Side-chain changes in a minibinder against a DRTGG domain

The target was a DRTGG domain-containing protein from the PVC group of bacteria, and the sequence used may represent a single domain of it.

Target sequence: MELLRIAHALDAELIYGPDGWEHIPIESVFASDLMSDVLMSDREEMLLITSLSTEQSIRSAGIVGAKAVVIANHKTVAAGMIELAEDQEIALFVTRHPKYEASVCIGRIMEP

The binding site combined exposed hydrophobic side chains on neighboring helices with a polar loop and charged residues around the edge. A helical minibinder of 64 residues was modelled against it.

Starting binder sequence: MSPRARRIIFRGAAMIGNAPEVTPGEAEENLREIRAALADPNLAPAARRRIQNVGKMMLYEFYS

In the starting model, the binder's first helix lay against target Leu39 and Met40, while its third helix ran across target Ile63 and reached the loop from Ser41 to Glu44. All structures and effects on binding described here were computed predictions, not measurements.

Round 1 tested F10H in the first helix, where binder Phe10 rested against target Ser36, Leu39 and Met40. The variant ranked about level with the start, which remained the working design. Histidine could not be placed reliably, but the tie suggested that the phenyl ring offered no special advantage.

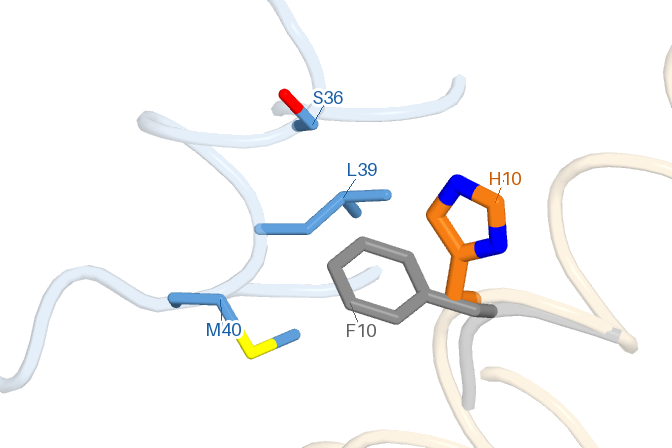
F10H near target Ser36, Leu39 and Met40, with the old side chain in gray, the new one in orange and target residues in blue. In every panel, a dashed line is a polar contact in that particular model; the text goes by what most predictions agree on, which may be fewer bonds.

Round 2 moved to the third helix with A46H, replacing an alanine that only grazed target Asp42. Predicted binding was essentially unchanged, and alanine stayed. The histidine leaned on Asp42, but a little more contact with this polar loop apparently counted for little.

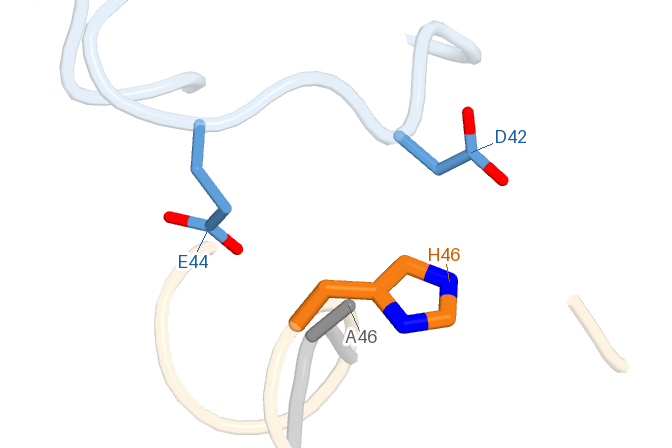
A46H beside target Asp42 and Glu44.

In round 3, A46K put a positive charge in place of the same alanine near target Asp42. This mutation was expected neither to help nor to hurt, and it was set aside. Lysine formed salt bridges with target Asp42 and Glu44, but exposed ion pairs often barely repay the cost of shedding water and ordering a flexible side chain.

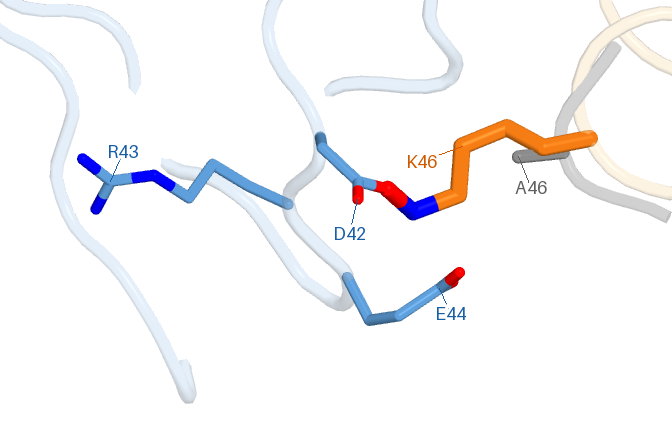
A46K beside target Asp42, Arg43 and Glu44.

Round 4 introduced F10I, exchanging the ring that touched target Ser36, Leu39 and Met40 for a branched aliphatic group. The variant outperformed the start in silico and became the working design. Binder Ile10 touched only target Met40, so wider contact did not explain the gain. A compact hydrophobic side chain may simply have fitted more comfortably than either ring.

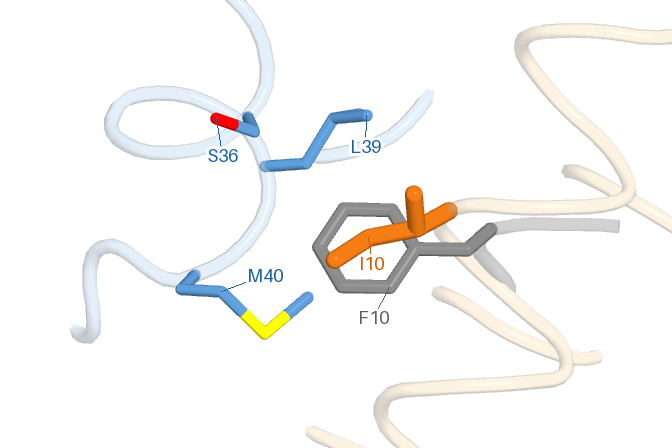
F10I with target Ser36, Leu39 and Met40.

Round 5 combined I9D and A13M in the first helix. Binder Ile9 sat against target Leu39 and Met40, and binder Ala13 lightly brushed target Leu39, Gln56 and Ile63. The pair was predicted to destabilize the complex severely and was rejected. Neither new residue had a dependable modelled position. A carboxylate on a hydrophobic patch, crowding by methionine, or both could have been responsible.

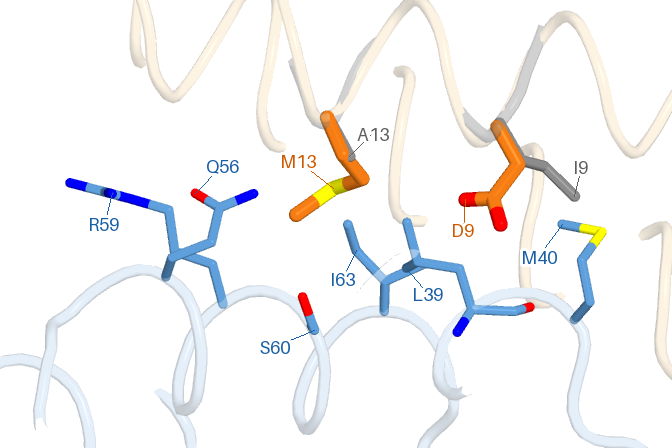
I9D and A13M laid onto the working design's pose, with target Leu39, Met40, Gln56, Arg59 and Ile63.

Round 6 paired the reversion I10F with R50W. Binder Ile10 contacted target Met40, while Arg50, on the binder's third helix, hydrogen-bonded to the backbone of target Leu39 and Ser41 and lay against Val64. This variant ranked far worse and was dropped, with its geometry left uncertain. Phenylalanine had already proved less favorable than isoleucine, and tryptophan probably could not reproduce the arginine's hydrogen bonds, but their shares of the loss were not separated.

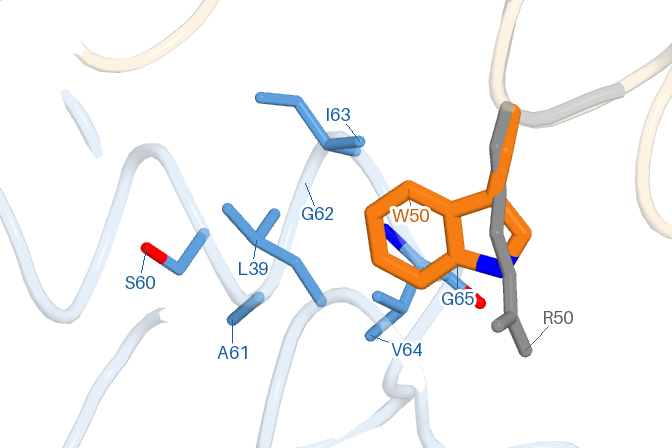
R50W superimposed on the working design's pose, near target Leu39, Ile63 and Val64.

Round 7 changed binder Arg50 alone, with R50D replacing the side chain that reached the backbone of target Leu39 and Ser41. The result was a far poorer predicted binder, so arginine was retained. No reliable arrangement emerged for aspartate, which is short, negative and unable to donate hydrogen bonds to backbone carbonyls. Any of these properties could have contributed.

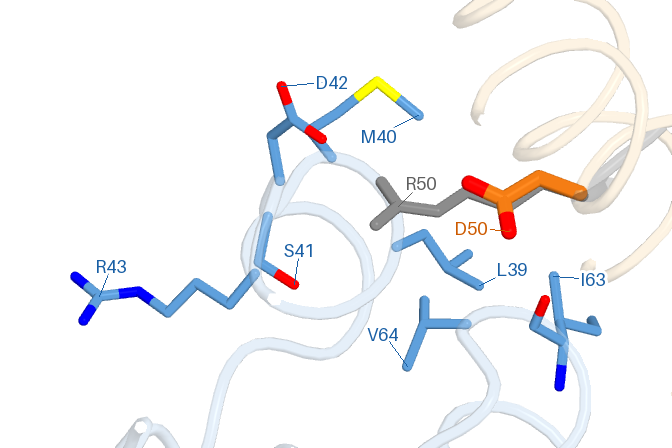
R50D laid onto the working design's pose, with target Leu39 through Arg43, Ile63 and Val64.

In round 8, N53D altered a third-helix asparagine that touched target Ile63 and hydrogen-bonded to its backbone. The mutation was expected to hurt greatly and was not kept. Although the new contacts were unclear, the two side chains are so similar in shape that the likely cause was chemical: a donor had become a negative charge facing a carbonyl oxygen.

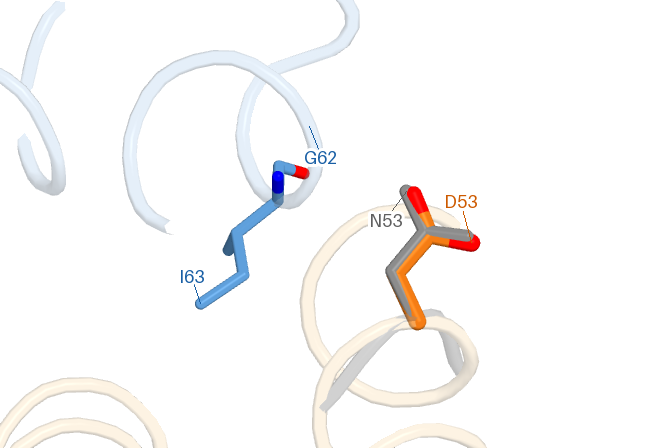
N53D superimposed on the working design's pose, beside target Gly62 and Ile63.

Round 9 tried I9M, another hydrophobic residue at the position contacting target Leu39 and Met40. It underperformed in silico, and isoleucine stayed. The model did not settle on a placement for methionine, but the loss suggested that shape mattered here as well as hydrophobicity.

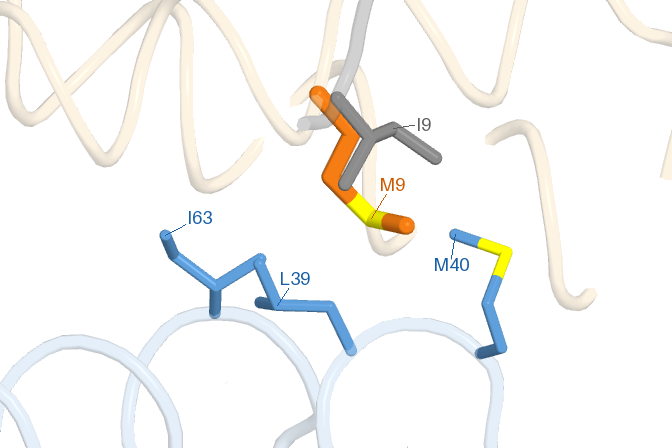
I9M near target Leu39, Met40 and Ile63.

Round 10 applied A46R to the alanine at the fringe of target Asp42. The ranking hardly moved, and the working design was unchanged. Arginine lay against target Asp42 and Glu44 and formed salt bridges with both. As with lysine, competition from water may have cancelled their benefit.

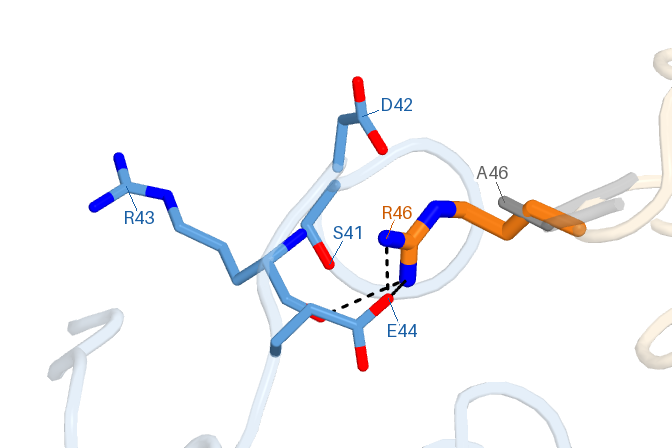
A46R along the target loop from Ser41 to Glu44.

Round 11 made R6I in the first helix, where binder Arg6 lay against target Met40. The variant ranked worse and was discarded. Isoleucine's contacts could not be assigned with confidence. Arginine's long aliphatic stem may have reached the methionine in a way that a shorter, branched residue could not.

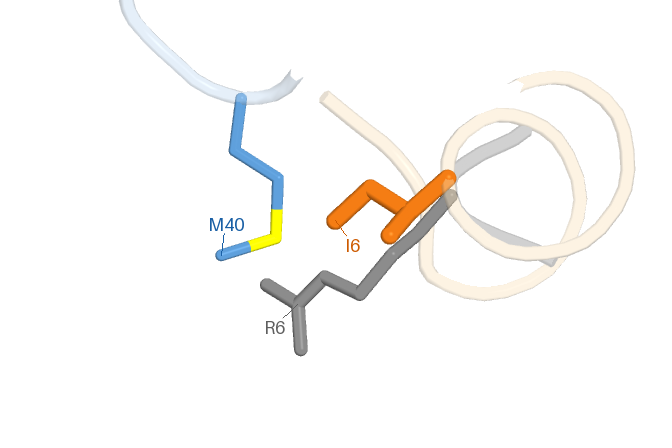
R6I next to target Met40.

In round 12, N53G removed the side chain that met target Ile63 and its backbone. This was predicted to destabilize the complex and was not adopted. The resulting pose was uncertain, but glycine offers no side-chain hydrogen bond and may also have loosened the binder's helix.

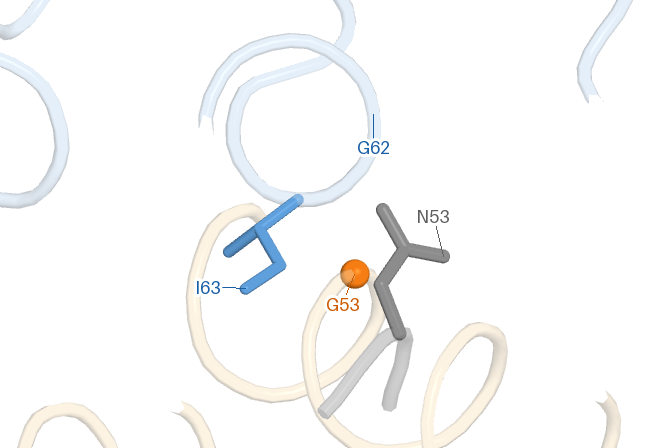
N53G opposite target Gly62 and Ile63.

Round 13 tested N53R, placing a long, basic residue at the same contact with target Ile63. The variant was a better predicted binder, and N53R joined F10I in the working design. Arginine kept both the packing and the backbone hydrogen bond, so no new partner accounted for the gain. A positively charged donor plausibly suited the carbonyl better, consistent with the losses for aspartate and glycine.

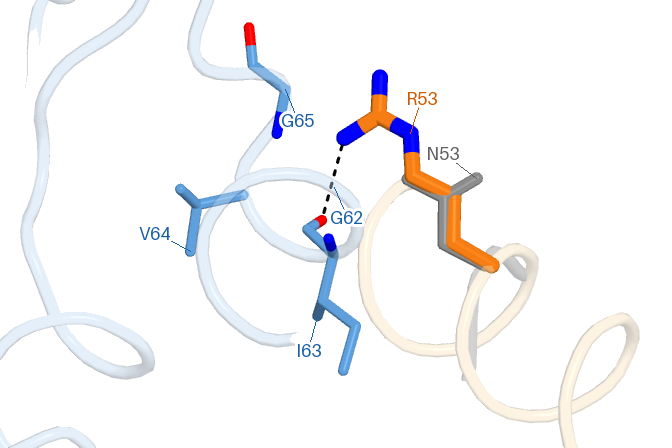
N53R with target Gly62, Ile63, Val64 and Gly65.

Round 14 brought together A46M and Y60K, at opposite ends of the third helix. In the working design, neither Ala46 nor Tyr60 touched the target consistently. The pair was predicted to stabilize the complex greatly, and both were carried forward. Binder Met46 settled against target Asp42 and Glu44, while binder Lys60 formed a salt bridge with target Asp87. Extending the interface at either end could have helped, but neither mutation was tested alone.

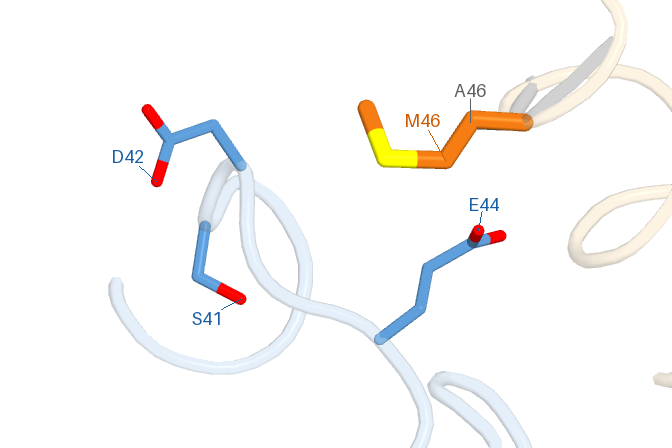
A46M beside target Ser41, Asp42 and Glu44.

Round 15 combined R6L and R50A. Binder Arg6 contacted target Met40, and binder Arg50 now hydrogen-bonded to the backbone of target Leu39, Ser41 and Arg43 while resting on Ile63 and Val64. The variant underperformed by a wide margin in silico and was rejected. It gave no trustworthy pose. Losing the backbone network was a likely cause, although the result for R6I suggested that R6L could also have contributed.

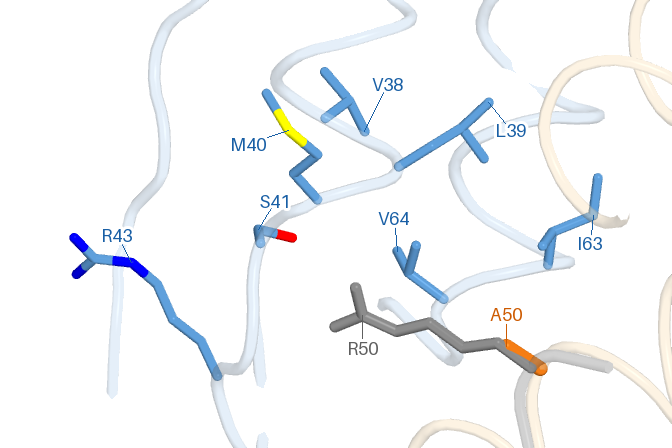
R50A among target Leu39, Ser41, Arg43, Ile63 and Val64.

In round 16, M57A shortened a third-helix residue that covered target Gly62 and Ile63. The change was expected to hurt, so methionine remained. Alanine made no persistent contact with the target, presumably because a methyl group could not span the gap between the helices.

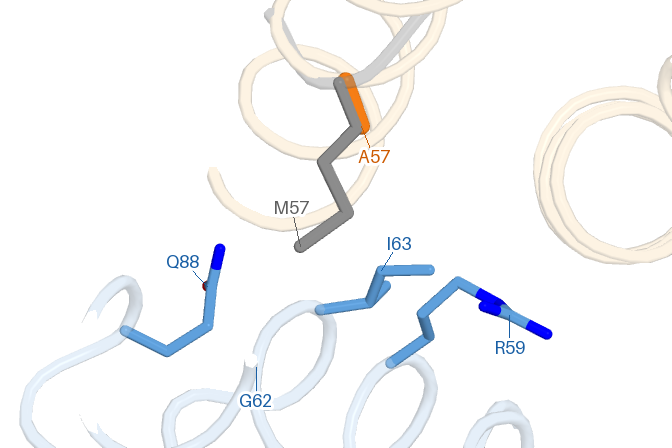
M57A near target Arg59, Gly62, Ile63 and Gln88.

Round 17 used I9Y to place an aromatic ring where isoleucine met target Leu39 and Met40. It ranked far worse and was not retained. Tyrosine nevertheless touched target Leu39, Met40 and Ile63 and hydrogen-bonded to the Leu39 backbone. Elsewhere, binder Ile10 and Ala13 gained contact with target Leu39, as did binder Met57 with target Arg59. Meanwhile, binder Met1, Ile16 and Arg50 lost their packing against target Met40, Arg59 and Ile63, respectively. The bulky ring appeared to have won local contacts by disturbing the wider fit.

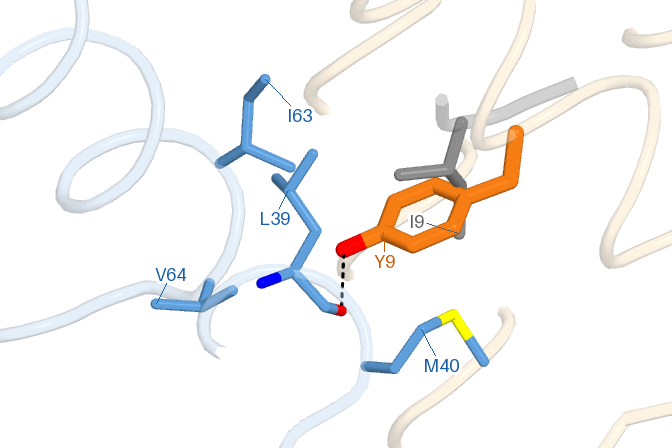
I9Y with target Leu39, Met40, Ile63 and Val64.

Round 18 examined R49L, at a third-helix arginine that formed a salt bridge with target Glu44. The variant was a poorer predicted binder, and arginine was kept. Leucine found no lasting partner on the target. This ion pair therefore seemed useful, perhaps because it was better positioned than those made from binder position 46.

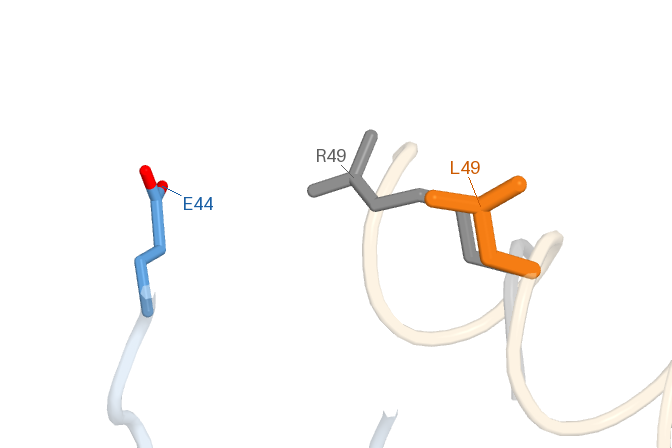
R49L opposite target Glu44.

The best design overall was the one from round 14, carrying F10I, A46M, N53R and Y60K. It ranked far better than the start, and its interface was predicted with confidence.

Final binder sequence: MSPRARRIIIRGAAMIGNAPEVTPGEAEENLREIRAALADPNLAPMARRRIQRVGKMMLKEFYS

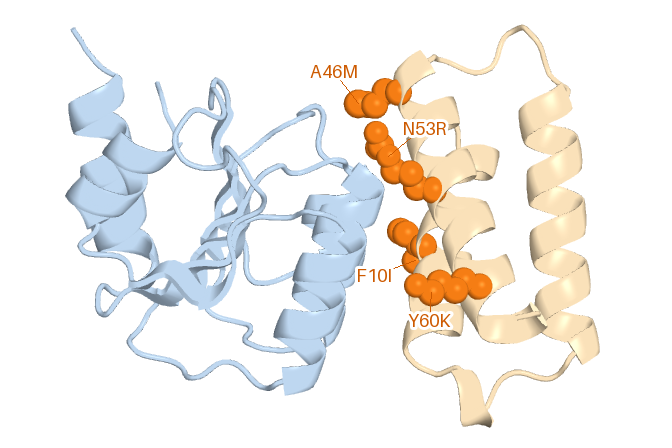
The whole final complex, with the target in pale blue, the binder in pale orange and side chains that differ from the start as orange spheres.

Taken together, the predictions favored a close hydrophobic fit over target Leu39 and Met40. Isoleucine was the best residue tried at binder positions 9 and 10, supported by the long side chain of binder Arg6. On the third helix, they favored arginine at positions 50 and 53 to donate hydrogen bonds to the target backbone, and methionine at 57 to cover target Gly62 and Ile63. At the edges, they favored binder Arg49 opposite target Glu44, along with the combination of binder Met46 against the acidic loop and binder Lys60 opposite target Asp87.

The predictions argued against aspartate at binder positions 50 and 53, longer or bulkier residues at 9, and shorter ones at 6, 49, 53 and 57. Extra contacts alone were a poor guide: salt bridges from binder position 46 brought no clear predicted gain, and tyrosine at position 9 touched more of the target while ranking far worse.